Scientist: The target is small ribosomal subunit protein bS6 from Desulfuromonas.

Target sequence: MRTYETIYIVHPEIVGDGYQAIVEKFKGILEGLKANVLKVDEWGTRKLAYPVKKQGRGTYVLMAYEAAADVIAELERRMRINENVIKFQTVLLENGYQETVPAAGETEGAEDVEEEVEDNE

Starting binder: GIKERIAEIVKKRLPDVESVFVFIDYDEDEDIYYVDVIYRRGGEWRELAVFIKKGRLSHIMVDDEAYEDLDEVPDELRGIAKDIDEELKLNR

Co-folded model of the target and the binder:
Amino acid sequence: MRTYETIYIVHPEIVGDGYQAIVEKFKGILEGLKANVLKVDEWGTRKLAYPVKKQGRGTYVLMAYEAAADVIAELERRMRINENVIKFQTVLLENGYQETVPAAGETEGAEDVEEEVEDNE
Amino acid sequence: GIKERIAEIVKKRLPDVESVFVFIDYDEDEDIYYVDVIYRRGGEWRELAVFIKKGRLSHIMVDDEAYEDLDEVPDELRGIAKDIDEELKLNR
Repeated sequence: MRTYETIYIVHPEIVGDGYQAIVEKFKGILEGLKANVLKVDEWGTRKLAYPVKKQGRGTYVLMAYEAAADVIAELERRMRINENVIKFQTVLLENGYQETVPAAGETEGAEDVEEEVEDNE
Repeated sequence: GIKERIAEIVKKRLPDVESVFVFIDYDEDEDIYYVDVIYRRGGEWRELAVFIKKGRLSHIMVDDEAYEDLDEVPDELRGIAKDIDEELKLNR
């Protein structure tokens, strides 16, 4: 079992219940394949850097999850055949999942600034 | 692979980056490579896109702002964009 992140982009015309059905579908696929879904982060609809399948906008969704490696192949196969998913990619998180905290955390932001007076590596 | 090499360029230049996604697409009609880097830094998702038309860097986008002159790109991202351009030249 390893930790992965998959980002996928939904066609911008898919909104409301149709959009939610897609989000629940891929979460359900992971759960049905015995993955442990850690987070579903809906980044929202935004402008694309370049047209994808003739769309200038897309709705980004990120899933973080723990799964066996063969789960990735099936998830991506299901995304590839879905007409409403215009783009996707999965990456391995070698150091595991780190939760995003609004004020503080193990991640970045201003961590070096906050630690400057005591961390003298 | 080239996607992994580009991700390493980003991680090297931005050691505080948390997640990096690299998309590479090619438009045969316009002869444009799109290198789209979506990354998470400081709890926020950011985007750097590099456009290479007919073997030449045509422009880059930082989030939703386009830059045709690399000197106008924010300093920390300029190095990344240059390294991506060089990486694609080695694979062309």

Colleague: Every structure and outcome here is computed rather than measured, so treat each as a plausible guess.

Scientist: What does F21Y/V22F do to the binder?

Colleague: It is predicted to bind more weakly. Binder Phe21 lies against target Glu5, Ile7, Leu62, Gln89 and Val91. Tyrosine hydrogen-bonds to Glu5 and reaches Trp43, but leaves Ile7, Gln89 and Val91 as the binder shifts. Position 22 also loses its backbone hydrogen bond to Gln89. The starting sequence remains the working design.

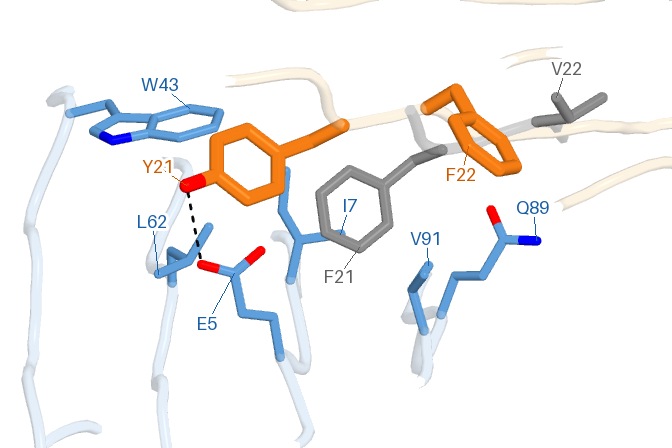
F21Y/V22F, with old side chains gray, new ones orange, and target residues including Glu5, Ile7 and Gln89 blue. In every panel, a dashed line is a polar contact in that particular model; the text follows the consensus of the predictions, so the two can differ.

Scientist: What about D16Y?

Colleague: It ranks about the same and is not kept. Neither side chain in this binder loop touches the target consistently.

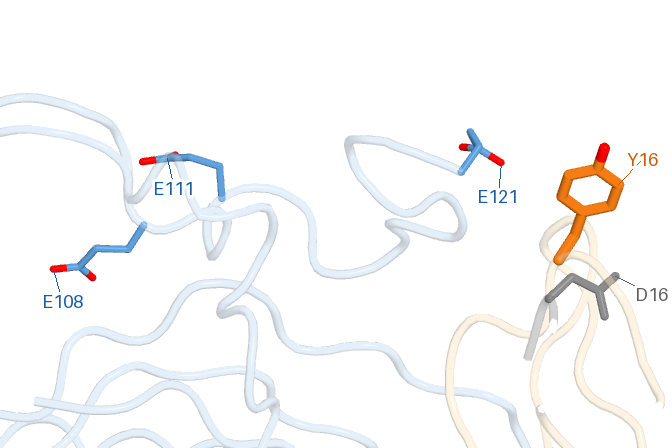
D16Y with target Glu108, Glu111 and Glu121.

Scientist: And F23P/R40Q?

Colleague: That design underperforms in silico. Binder Phe23 nestles against target Ile7, Lys87, Phe88 and Gln89, whereas proline retains only Lys87, and the binder moves. Lacking a backbone NH, proline probably suits this strand poorly. Gln40 removes a positive charge near target Lys39 but finds no lasting partner.

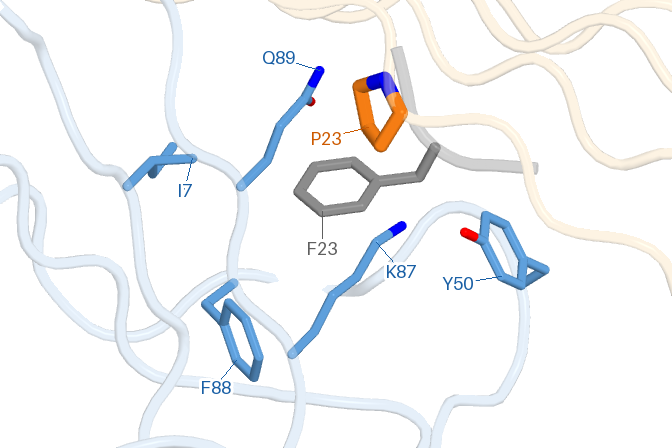
F23P with target Ile7, Lys87, Phe88 and Gln89.

Scientist: How does W45Y fare?

Colleague: The modelled interaction gets stronger, making this the working design. Like the tryptophan, binder Tyr45 rests against target Trp43 and Leu62, but it adds a hydrogen bond to Glu5. The likely benefit is a polar anchor gained without giving up the ring's packing.

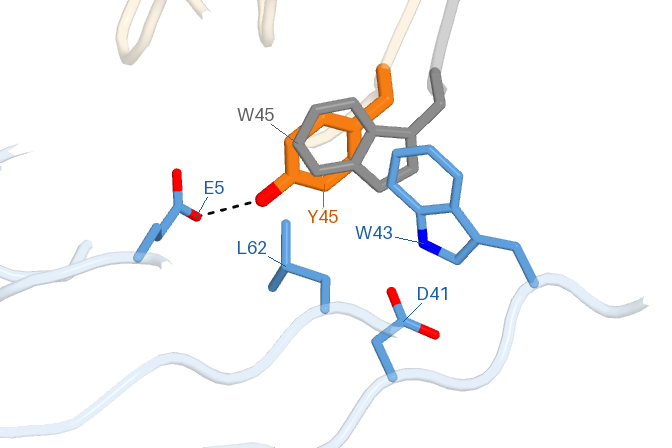
W45Y with target Glu5, Trp43 and Leu62.

Scientist: What happens with F23Y/G43L?

Colleague: It ranks worse and is dropped. Binder Tyr23 meets target Tyr50 and Lys87 but gives up Ile7, Phe88 and Gln89, perhaps because the hydroxyl fits poorly where the ring sat. Binder loop position 43 only grazes target Thr100 either way.

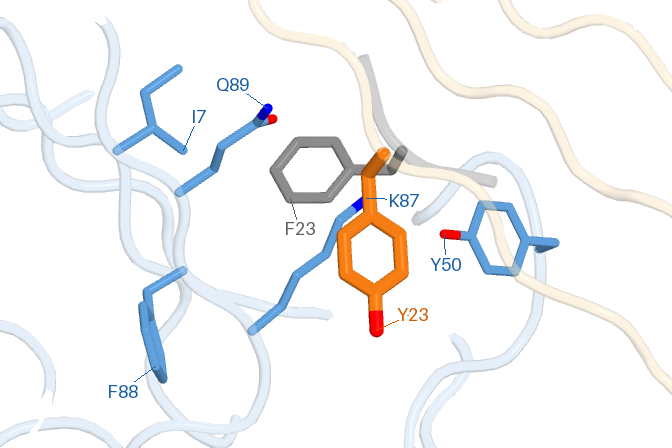
F23Y with target Ile7, Tyr50, Lys87 and Phe88.

Scientist: And V22F alone?

Colleague: It is predicted to be harmful, so Val22 stays. The backbone hydrogen bond to target Gln89 survives, while target Lys87 switches its salt bridge from binder Asp36 to Asp25. These contacts offer no clear explanation.

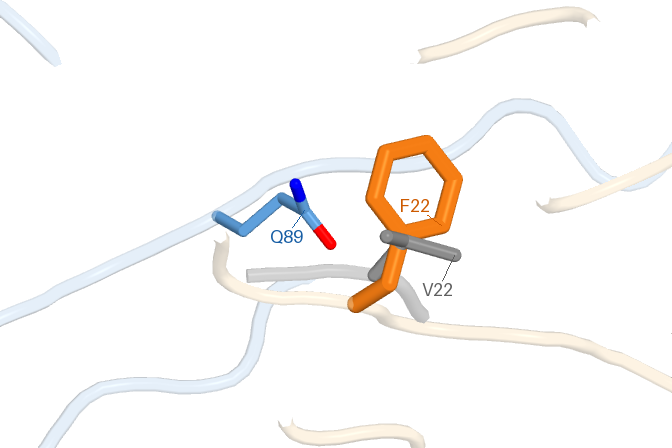
V22F with target Gln89, the old binder overlaid on the new pose.

Scientist: What about F23I/F51Y?

Colleague: This design is predicted to bind far more weakly and is discarded. Binder Ile23 merely brushes the target where phenylalanine sat snugly, and Asp36 loses its salt bridge to target Lys87. Binder Tyr51 gains a hydrogen bond to the backbone of target Ala49, apparently too little to compensate.

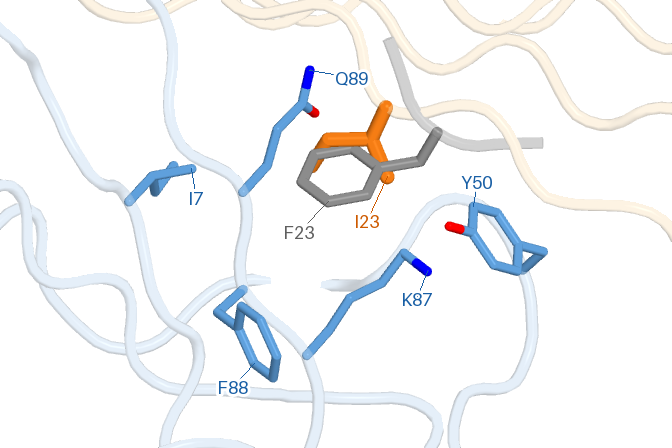
F23I with target Ile7, Tyr50, Lys87 and Gln89.

Scientist: How does D25L/R40K compare?

Colleague: The pair is predicted to be harmless, but is not carried forward. Binder Leu25 touches target Tyr50, as aspartate does. Lys40 preserves the salt bridge to target Glu5 that arginine makes in the working design, though not its hydrogen bond to the Gln98 backbone. Other gains and losses may cancel out.

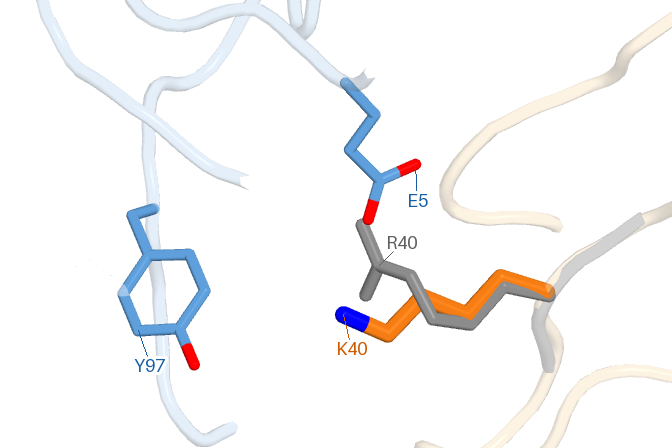
R40K with target Glu5 and Tyr97, the old binder overlaid on the new pose.

Scientist: And F23Y/I38T?

Colleague: It ranks far worse and is set aside. The binder cannot be placed reliably, so its new contacts are unknown. Its Ile38 normally leans on target Trp43 and Tyr60. A smaller, polar threonine there, alongside a changed ring at 23, may weaken two hydrophobic contacts at once.

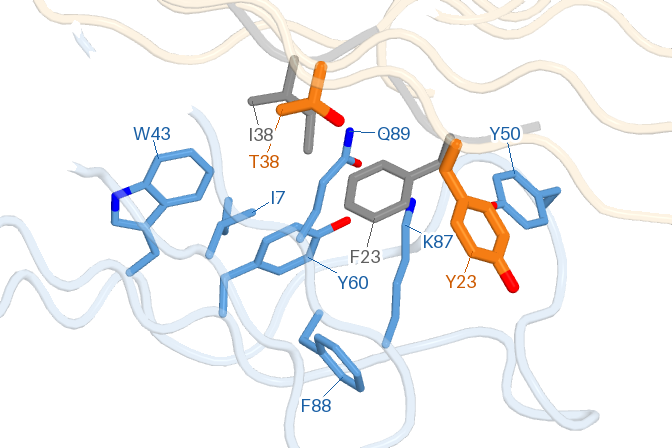
F23Y/I38T with target Ile7, Trp43, Tyr60 and Lys87.

Scientist: What does F21L do?

Colleague: The modelled interaction gets weaker, so Phe21 stays. Leucine keeps target Ile7, Gln89 and Val91 and adds Thr90, but loses Glu5 and Leu62. Being hydrophobic seems insufficient here, and a broad, flat ring may cover the target's strands better.

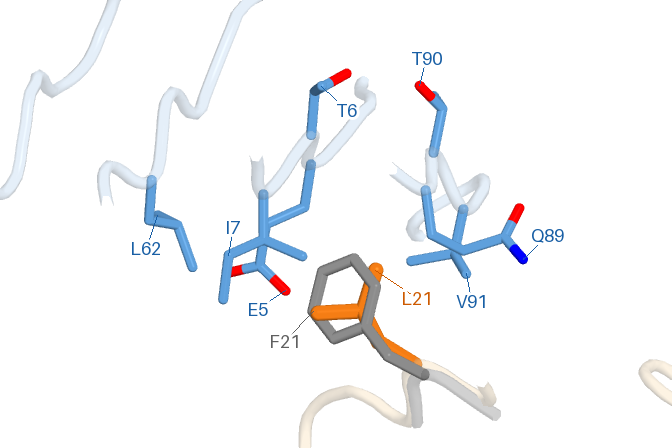
F21L with target Glu5, Ile7, Leu62 and Val91.

Scientist: What comes of F23W/M61K?

Colleague: It is predicted to bind more tightly and becomes the working design. Binder Trp23 keeps phenylalanine's contacts and adds a hydrogen bond to the backbone of target Phe88, something its indole NH makes possible. Binder Lys61 hydrogen-bonds to the backbone of target Ala49, which methionine only skims. Either mutation, or both, could account for the gain.

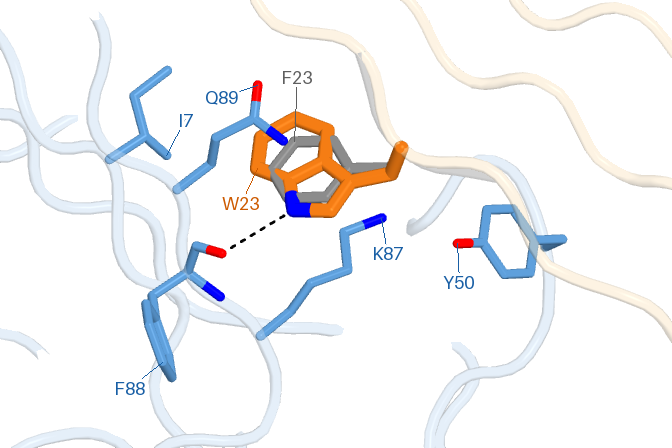
F23W with target Ile7, Lys87, Phe88 and Gln89.

Scientist: And F21A?

Colleague: It underperforms in silico and is not kept. Binder Phe21 now covers target Glu5, Thr6, Ile7, Gln89 and Val91, while alanine's methyl group reaches only Gln89, probably leaving a gap. Binder Arg40 also loses its salt bridge to Glu5.

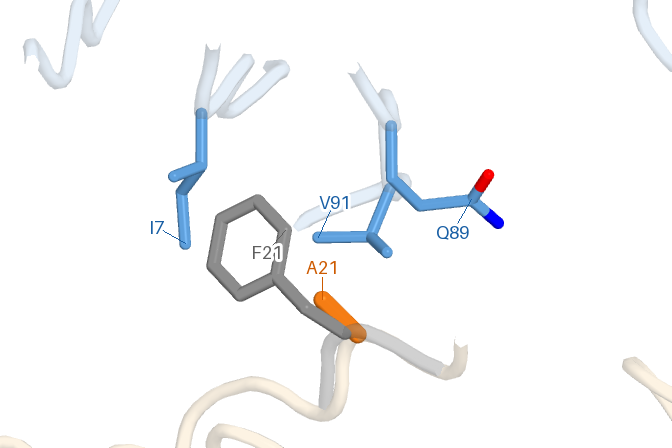
F21A with target Ile7, Gln89 and Val91, the old binder overlaid on the new pose.

Scientist: How about D25N/I38P?

Colleague: The pair is predicted to be harmful, and the working design stands. Binder Asn25 still touches target Tyr50, and Pro38 keeps target Ile7 and Trp43 but loses Tyr60. The binder shifts, and its Lys61 no longer bonds to target Ala49. Proline may distort the second strand, though its effect is not isolated.

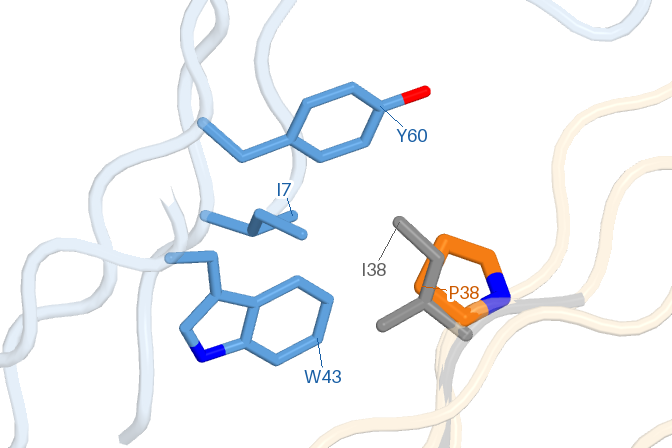
I38P with target Ile7, Trp43 and Tyr60, the old binder overlaid on the new pose.

Scientist: What does E18Q/Y33W give?

Colleague: It outperforms the working design in silico and replaces it. Binder Glu18 grazes target Leu93, and glutamine adds faint contacts with Gln98, Thr100 and Val101. Neither residue at binder position 33 engages the target consistently. Meanwhile, binder Arg40 trades its Glu5 salt bridge for packing and a hydrogen bond with target Tyr97. Removing a negative charge may help the target's acidic tail approach, but Trp33 could contribute indirectly.

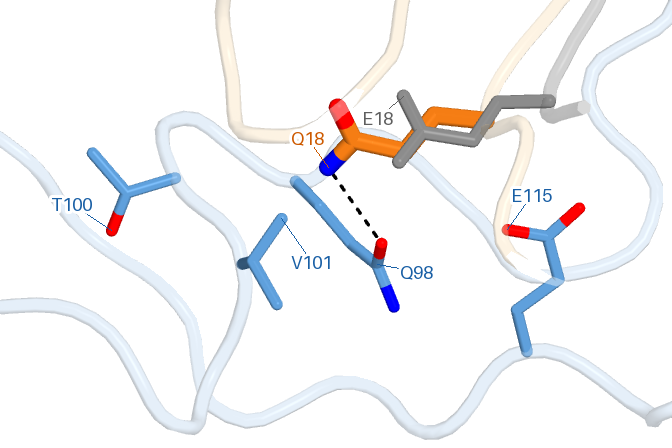
E18Q with target Gln98, Thr100 and Val101.

Scientist: And Q18E/K61M?

Colleague: The modelled interaction gets weaker, so neither reversal is kept. Binder Glu18 again brushes only target Leu93, and Met61 loses the hydrogen bond to target Ala49. Binder Arg40 lets go of target Tyr97 although Trp33 remains, hinting that Gln18 supports that contact. The two mutations' costs cannot be separated.

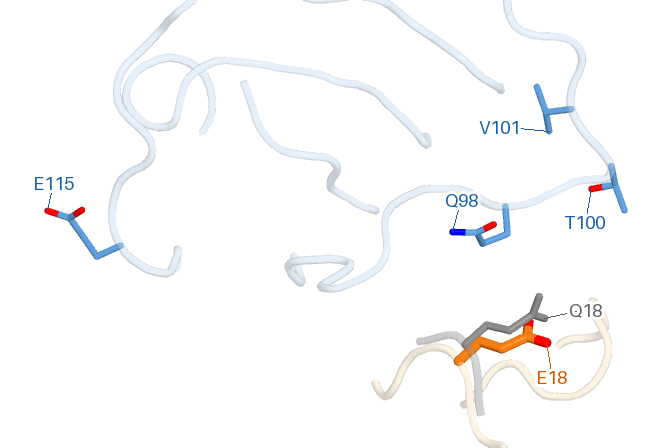
Q18E with target Gln98, Thr100 and Val101.

Scientist: What about P15L/F21I?

Colleague: It ranks worse and is dropped. Binder loop position 15 has no stable target contact before or after. Ile21 holds target Ile7, Gln89 and Val91 but loses Glu5 and Thr6, and binder Ile38 parts from Ile7. The missing ring is the likelier cause, consistent with F21L and F21A.

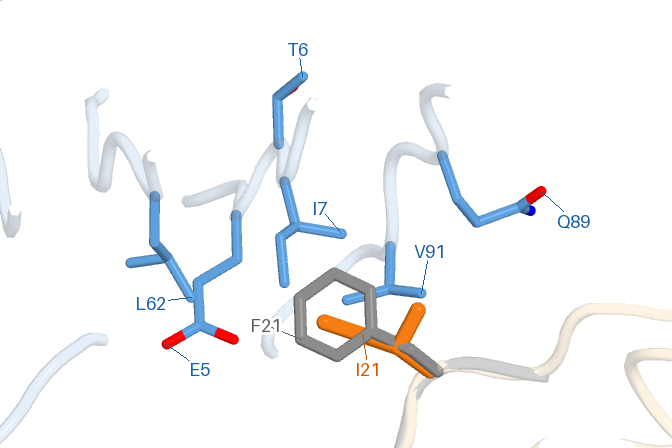
F21I with target Glu5, Thr6, Ile7 and Val91.

Scientist: Which design is best overall?

Colleague: The one carrying E18Q/F23W/Y33W/W45Y/M61K. It ranks far better than the start, and its interface is predicted with confidence.

Final binder: GIKERIAEIVKKRLPDVQSVFVWIDYDEDEDIWYVDVIYRRGGEYRELAVFIKKGRLSHIKVDDEAYEDLDEVPDELRGIAKDIDEELKLNR

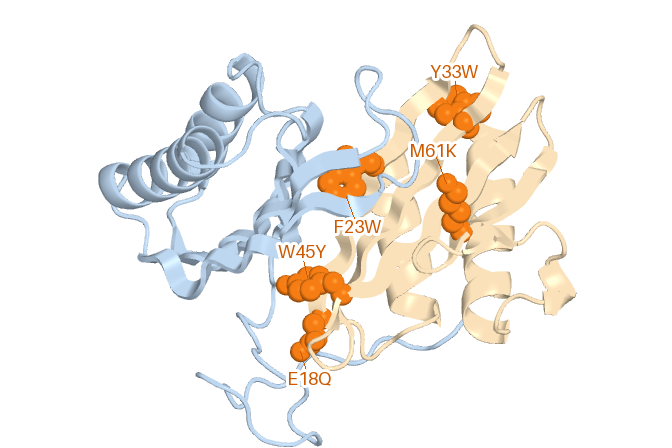
The whole final complex, with the target pale blue, the binder pale orange and the mutated side chains as orange spheres.

Scientist: So what does this target want from a binder?

Colleague: The predictions favor hydrophobic side chains laid across the target's strands and secured by hydrogen bonds. At binder position 21, phenylalanine does best among the residues tried, covering target Ile7, Gln89 and Val91. Beside it, Val22 bonds through its backbone to Gln89. Binder Trp23 and Tyr45 each preserve aromatic packing while adding a hydrogen bond, to the target's Phe88 backbone and to Glu5 respectively, although only Tyr45's benefit is isolated. Binder Ile38 supplies a nonpolar surface for target Ile7, Trp43 and Tyr60.

Around that core, the best-ranked design uses polar partners: binder Ser19 with target Glu5, Asp36 with target Lys87, Lys61 with the target's Ala49 backbone, and Arg40 with target Tyr97 through Glu99, perhaps helped by a neutral Gln18. Binder Asp25 and Tyr34 lie against target Tyr50.

The predictions argue against smaller aliphatic residues at 21 and phenylalanine at 22. With less certainty, since these appear only in paired mutations, they also disfavor tyrosine at 21 or 23, isoleucine at 23, threonine at 38, and proline at strand positions 23 and 38.